# Reading the interface of a minibinder against an unannotated bacterial protein

The starting design is a 66-residue minibinder with three helices, modelled lying mainly against a helix near the end of the target chain. The target is an unannotated bacterial protein, or possibly one domain of it.

Target: MSTTPVIAVNDIGSAEDFLAAIEGTIRNFNDGDLVTGTIVQVGREEVLVDIGYKTEGVIPSRELSIRHDVDPHEIVKVGESIEALVLQKEDKEGRLILSKKRAQYERAWRDIEGK

Starting design: SRMLRRMIEALINAQRYLRRLVAESSSEREIDELYDIMDVLMAELQALVATPEGRRILEEIRRENQ

In silico complex, binder last:
């Protein structure tokens, strides 16, 4: 991957034409990757989430918020219900790796689409 | 206005393109970088469609794509 499009006012029409030309193989984001769970433990490096699976989900601290220097205890609390995106179904310890940050983006995108 | 509509469409198209790049990437570093860009552009898009005029335009775009 080598292209990161940045939209400039003078190139808006050109950017639209480029994106339209490559639209034909848009992959559907997998909605089955969004899960709801309950925070069961909050640490400095990660948060544990009960998602009703046989093992717990883990949210690394960098995946809690787009703001990278915020204490996880200020973002979530034990007992809180949250929505998260599954990044990896099993690590080598059999845990689900989750992201709250990416789930927030995906919800925003669904709102734009009207779904 | 016509310019506002073009900006909203361009931001939506940018999101679609970046989402495709995420789906095709096998690198977590690239995916993290893509989400950082996607988040910035999403904030811009949300700001535009939070206005009454932008909301009306977004609803028009949605209807045209049904």
């Amino acid at each position: 991957m080598s292209t990161t499009p940045v939209i400039a006012v003078n190139d808006i029409g050109s950017a639209e034409d480029f994106l339209a030309a490559i639209e034909g193989t848009i992959r559907n984001f997998n909605d089955g990757d969004l899960v709801t769970g309950t925070i069961v433990q909050v640490g400095r490096e990660e948060v544990l989430v009960d998602i009703g699976y046989k093992t717990e989900g883990v949210i690394p601290s960098r995946e809690l918020s787009i703001r990278h220097d915020v204490d996880p205890h200020e973002i979530v609390k034990v007992g809180e219900s949250i929505e998260a995106l599954v990044l990896q179904k099993e690590d080598k310890e059999g845990r689900l790796i989750l992201s709250k940050k990416r789930a927030q983006y995906e919800r925003a995108w669904r709102d734009i689409e009207g779904k | 206005s016509r310019m506002l509509r073009r900006m909203i469409e361009a931001l939506i198209n940018a999101q679609r393109y970046l989402r495709r790049l995420v789906a095709e990437s096998s690198s977590e570093r690239e995916i993290d970088e893509l989400y950082d860009i996607m988040d910035v552009l999403m904030a811009e898009l949300q700001a535009l469609v939070a206005t009454p005029e932008g909301r009306r335009i977004l609803e028009e775009i949605r209807r045209e794509n049904q």

Every structure here is a prediction, and every statement about binding is drawn from those predictions, with nothing measured.

The binder's first two helices cover target Tyr105, Trp109 and Ile112, with salt bridges to Arg102 and Glu106 alongside. Its third helix meets the target from Asp111 to Gly114.

## 1. What do E28S, M38W and D39M do together?

The variant ranks worse than the start. In binder helix 2, the edits remove Glu28's salt bridge to target Arg102, enlarge the side chain against target Tyr105 and remove the charge beside target Ile66. No reliable pose emerges, so the cause stays open.

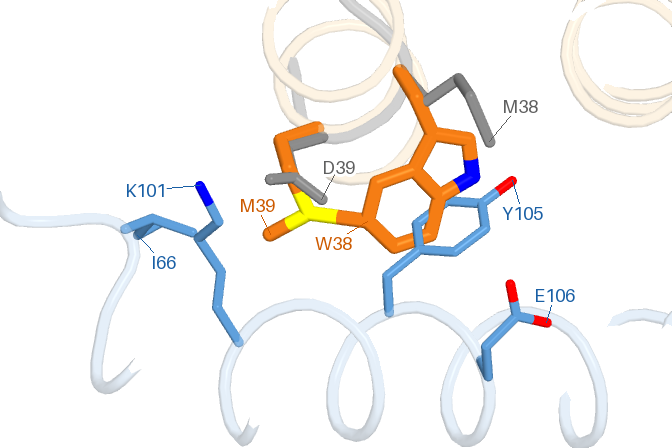
D39M and M38W are overlaid on the earlier pose near Ile66, Lys101 and Tyr105, with old side chains gray, new ones orange and target residues blue. Here and below, any dashes link polar atoms that lie close in one sampled model; the text goes by what most predictions agree on, which may be fewer bonds.

## 2. How does M42Y fare?

Computed binding goes down sharply. Binder Met42, in helix 2, nestles among target Tyr105, Ala108, Trp109 and Ile112. The variant cannot be placed with confidence, but a rigid ring with a polar tip probably fits this hydrophobic hollow less well than flexible methionine.

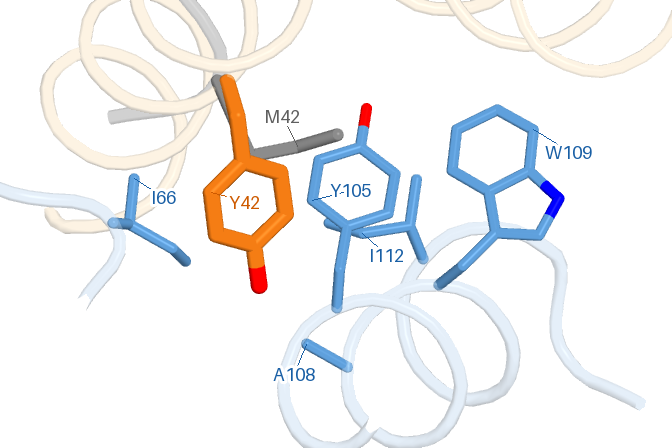
M42Y is shown among target Tyr105, Ala108, Trp109 and Ile112.

## 3. What follows from Y35Q?

It ranks better and becomes the best design so far. Binder Tyr35, in helix 2, lies against target Arg102 and Tyr105 and hydrogen-bonds to Glu106, whereas glutamine touches only Arg102.

The binder shifts, and its Asp39 and Arg55 form salt bridges with target Arg102 and Asp111, respectively. Binder Asp32 leaves both Arg102 and the like-charged target Glu63, and binder Met42 leaves Ile112. The gain may come from this rearrangement of charges more than from glutamine itself.

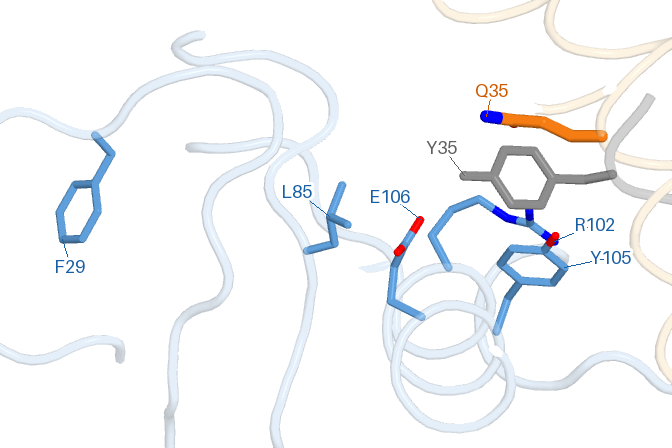
Y35Q appears beside target Arg102, Tyr105 and Glu106.

## 4. With Gln35 in place, what does R16Y do?

It is predicted to be strongly deleterious. Binder Arg16, in helix 1, rests on target Trp109. A tyrosine could in principle rest there too, but the variant has no dependable pose, so contacts cannot explain the drop.

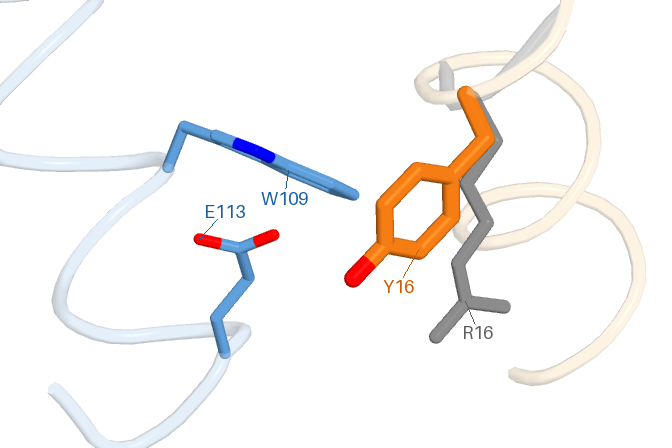
R16Y is overlaid on the earlier pose near target Trp109 and Glu113.

## 5. How do R19H, D36N and D39P combine?

They rank far worse. The edits replace binder Arg19, which pairs with target Glu106 and leans on Trp109, binder Asp36, which only grazes target Lys101, and binder Asp39, which pairs with target Arg102. The new pose is uncertain. Lost salt bridges and a proline within helix 2 are both plausible causes.

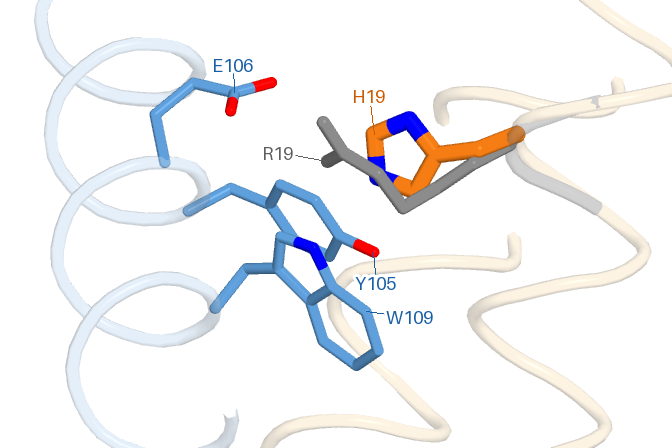
R19H is overlaid on the earlier pose near target Tyr105, Glu106 and Trp109.

## 6. What is the effect of R16I?

Computed binding falls steeply. Isoleucine is short and branched, and may not reach across target Trp109 as binder Arg16 does. Without a trustworthy pose, that remains a guess.

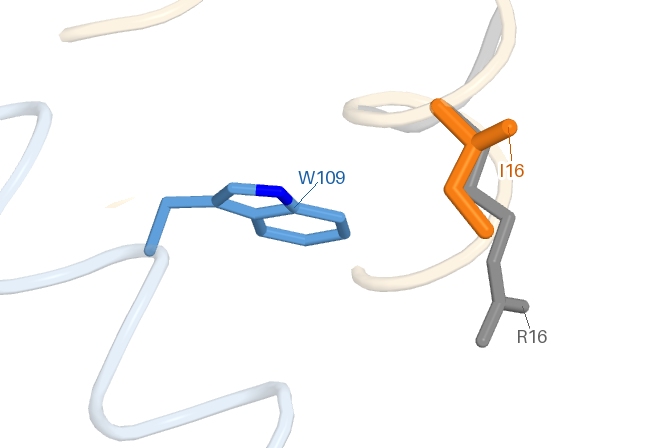
R16I is overlaid on the earlier pose next to target Trp109.

## 7. Where does D39A rank?

It ranks worse than the best design so far. Binder position 39 trades its salt bridge with target Arg102 for contact with target Ile66. Binder Asp36 gains a salt bridge to target Lys101 and binder Met42 regains Ile112, but these gains and a lone methyl group apparently do not repay the loss.

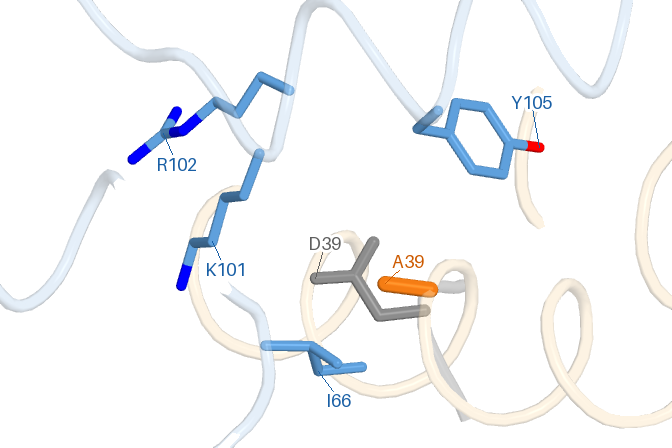
D39A is shown with target Ile66, Lys101, Arg102 and Tyr105.

## 8. What happens with R16Y, Q35Y and D39I together?

Computed binding goes up greatly, and all three edits pass into the new best design so far. Binder Tyr16 lies on target Trp109. The restored binder Tyr35 again covers target Arg102 and Tyr105 and hydrogen-bonds to Glu106. Binder Ile39 gives up aspartate's salt bridge to Arg102 and fits against target Lys101 and Tyr105. Binder Asp32 takes over Arg102, though close to target Glu63 again, and binder Asp36 meets target Ile66.

Isoleucine plausibly suits the lysine's hydrocarbon stem and the tyrosine ring, but no single edit can be credited. R16Y alone ranks far worse in variant 4, so its effect appears to depend on the surrounding sequence.

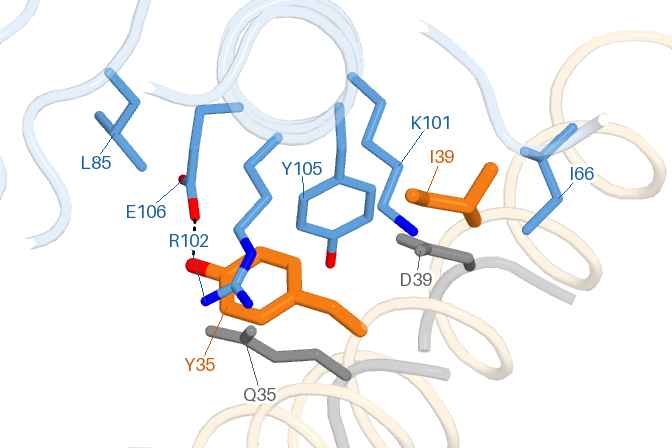
D39I and Q35Y are shown with target Ile66, Lys101, Arg102, Tyr105 and Glu106.

## 9. What does R62P change?

The edit is predicted to be neutral and is not kept. Binder Arg62, in helix 3, hydrogen-bonds to the backbone of target Asp111 and Ile112 and touches Glu113 and Gly114. Proline makes no lasting contact, while binder Arg63 picks up Glu113. This edge of the interface seems dispensable, and a proline so near the chain's end may disturb little.

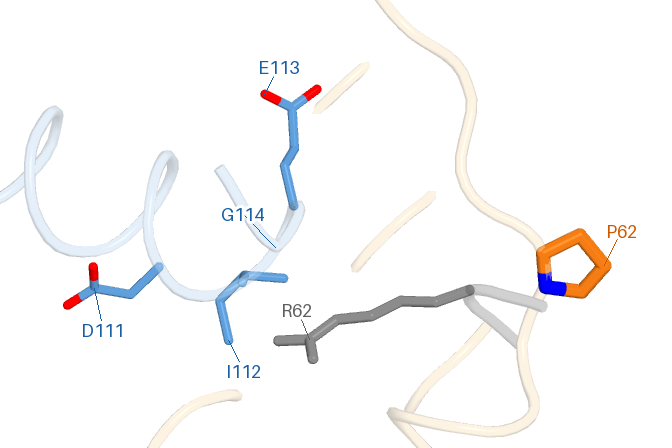
R62P appears near target Asp111, Ile112, Glu113 and Gly114.

## 10. How does I39Y compare?

It ranks worse. Binder Tyr39 keeps target Tyr105, reaches Ile66 and hydrogen-bonds to Gln104 and the Lys101 backbone, while binder Asp36 loses Ile66. New hydrogen bonds need not be a net gain, since polar groups must shed water to form them, and that cost may matter here.

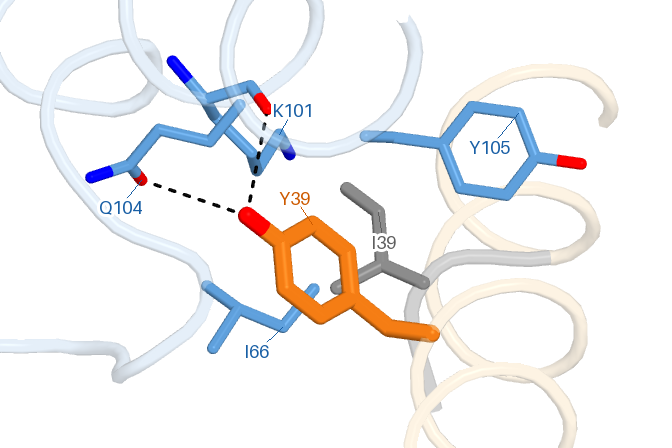
I39Y is shown with target Ile66, Lys101, Gln104 and Tyr105.

## 11. What comes of L45M?

Computed binding drops heavily. Binder Leu45, in helix 2, sits on target Ile112, and methionine extends to Trp109 as well. Binder Leu18 and Val49 gain contacts, but binder Ile12 loses Ile112, and binder Tyr16 and Arg19 both lose Trp109. The longer side chain may crowd helix 1 away from its partners.

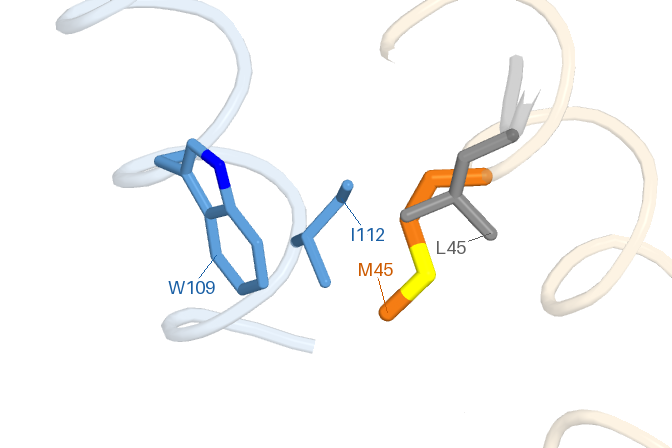
L45M appears beside target Trp109 and Ile112.

## 12. How does the design respond to R19E?

It ranks far worse. Binder Arg19 pairs with target Glu106 and lies along Trp109, whereas glutamate finds no stable partner. The pose moves, separating binder Ile12 from target Ile112 and undoing binder Gln15's packing against target Tyr105. Reversing the charge probably turns attraction to Glu106 into repulsion.

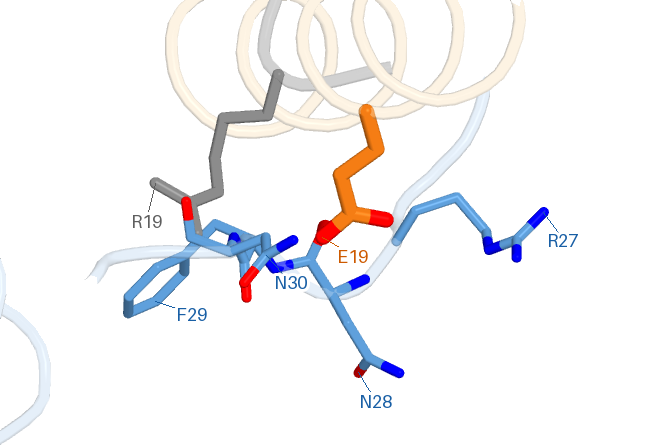
R19E is shown near target Arg27, Asn28, Phe29 and Asn30, with the old binder overlaid on the new pose.

## 13. What does Y35F do?

Computed binding is essentially unchanged, and Tyr35 stays. Binder Phe35 still covers target Arg102 and Tyr105 but lacks the hydroxyl that bonds to Glu106. This suggests that the ring does most of the work in this pose.

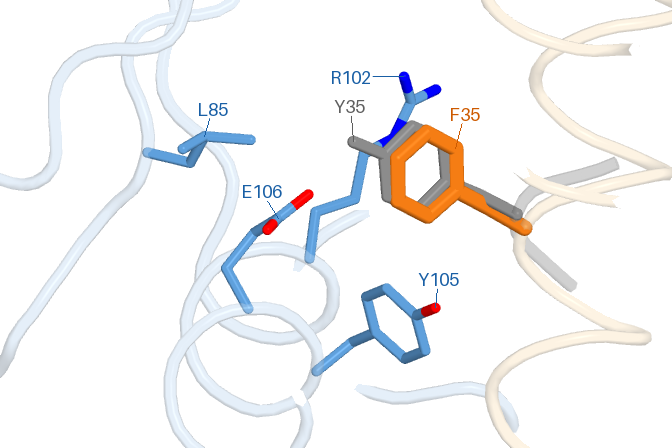
Y35F is shown with target Leu85, Arg102, Tyr105 and Glu106.

## 14. Where does L58M land?

It ranks about level with the best design so far and is not carried forward. At this spot in binder helix 3, leucine and methionine both touch target Ile112. Binder Ile12 loses its own contact with Ile112, at little apparent cost.

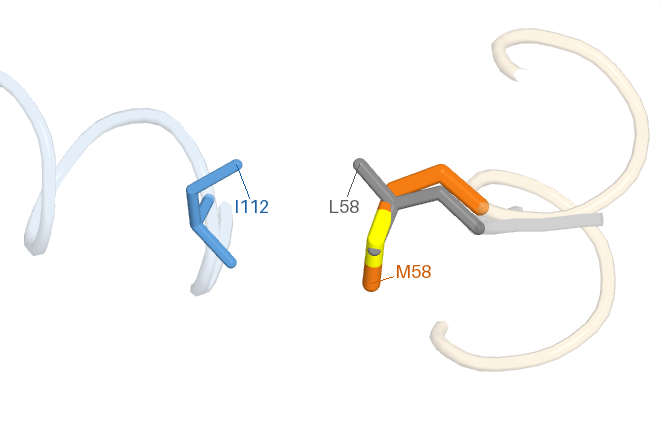
L58M appears next to target Ile112.

## 15. How does I39F fare?

It is predicted to be neutral, so Ile39 remains. Binder Phe39 keeps target Lys101 and Tyr105 and adds Ile66 and Gln104. Losses elsewhere in the binder may offset this: Asp32's salt bridge to target Arg102, Tyr35's hydrogen bond to target Glu106 and Asp36's contact with Ile66. Since a plain ring is tolerated, the hydroxyl is the likely liability in I39Y.

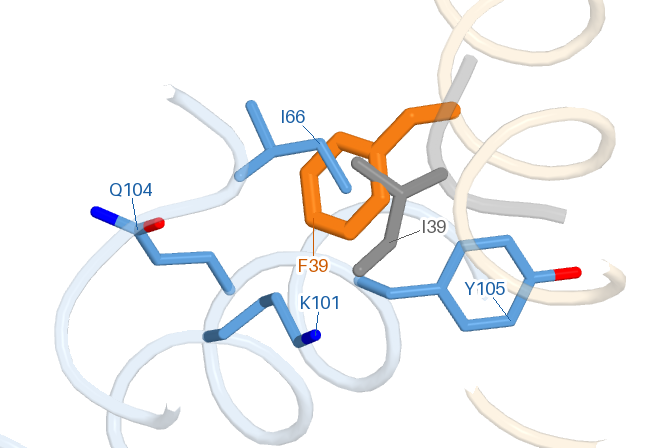
I39F is shown among target Ile66, Lys101, Gln104 and Tyr105.

## 16. What is the result of L58F?

Computed binding goes down. Binder Phe58 still touches target Ile112, but binder Ile12 no longer does. Binder Arg62 moves its hydrogen bonding from the backbone of target Asp111 and Ile112 to that of Glu113, while binder Arg55 bonds to the Ile112 backbone. The stiff ring seems too bulky for a space that accepts leucine or methionine.

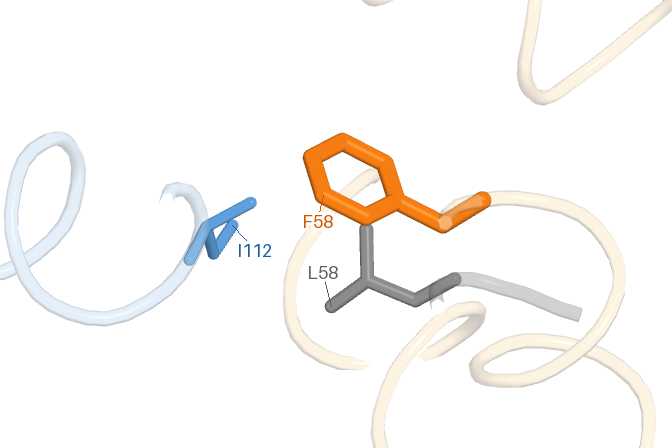
L58F appears next to target Ile112.

## 17. What do D32L, Y35E and M38P do as a set?

Together they are predicted to be strongly deleterious. Binder Leu32 forfeits aspartate's salt bridges to target Arg62 and Arg102. Binder Glu35 pairs with Arg102, as binder Asp36 now does, but leaves target Tyr105 and Glu106. Binder Pro38 touches Tyr105, like methionine before it, yet probably strains helix 2. The edits' separate shares are unknown.

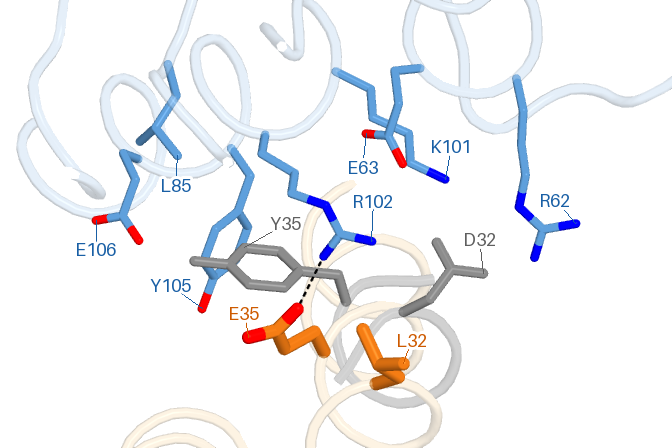
Y35E and D32L are shown with target Arg62, Glu63, Arg102, Tyr105 and Glu106.

## 18. How do Y16R, T51S and R62Q rank?

The variant ranks far worse. Binder Arg16 does not hold tyrosine's contact with target Trp109, binder Arg19 also leaves that ring, and binder Ile12 loses target Ile112. Binder Gln62 loses the backbone hydrogen bonds and merely brushes target Ile112 and Glu113. Position 51, in a binder loop, has no persistent contact before or after. Because R62P is neutral, Y16R is the likeliest cause, though it is not isolated here.

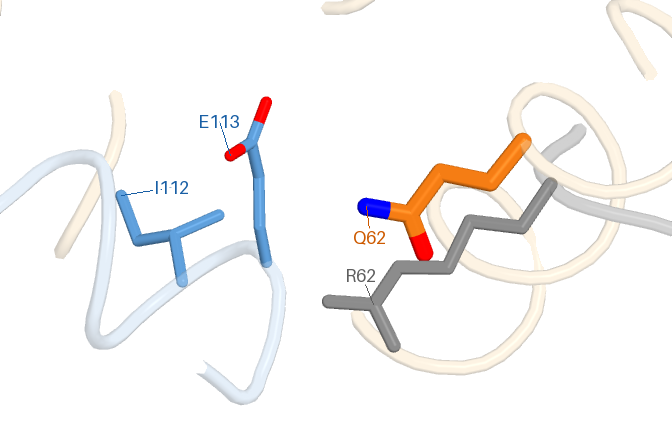
R62Q is shown near target Ile112 and Glu113, with the old binder overlaid on the new pose.

## Which design ranks best overall?

Variant 8 does, ranking far better than the start with a confidently predicted interface. Position 35 is back to tyrosine, so its net edits are R16Y and D39I.

Final design: SRMLRRMIEALINAQYYLRRLVAESSSEREIDELYDIMIVLMAELQALVATPEGRRILEEIRRENQ

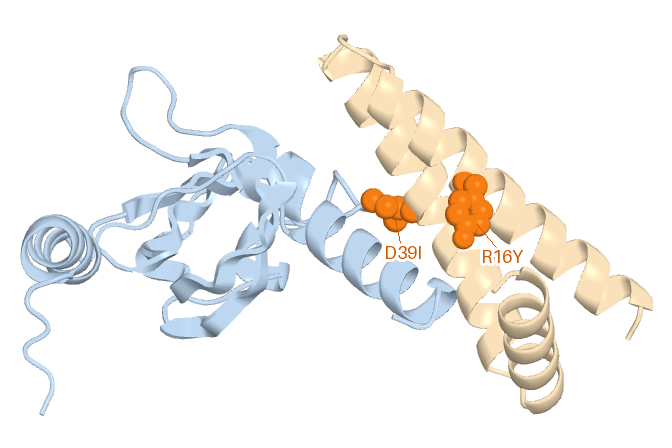
The whole final complex shows the target in pale blue, the binder in pale orange and the side chains that differ from the start as orange spheres.

## What does this target want from a binder?

The predictions favor snug, largely nonpolar cover over target Tyr105, Trp109 and Ile112. On the binder, Met42 sits at the centre, with Gln15 and Met38 on Tyr105 and with Ile12, Leu45 and Leu58 around Ile112. The favored combination has tyrosine at 16, tyrosine or phenylalanine at 35, and isoleucine or phenylalanine at 39. Position 58 accepts leucine or methionine.

Around this patch, the predictions favor complementary charges, most clearly binder Arg19 facing target Glu106. Binder Asp32 pairs with target Arg62 and Arg102, and binder Asp36 with target Lys101, although neither is edited alone. The binder's own Arg62 appears replaceable.

They disfavor a negative charge at binder position 19, tyrosine at 39 or 42, methionine at 45, phenylalanine at 58 and, probably, proline within helix 2. Tyr16 is disfavored alongside Gln35 and Asp39, so positions 16, 35 and 39 are best judged together.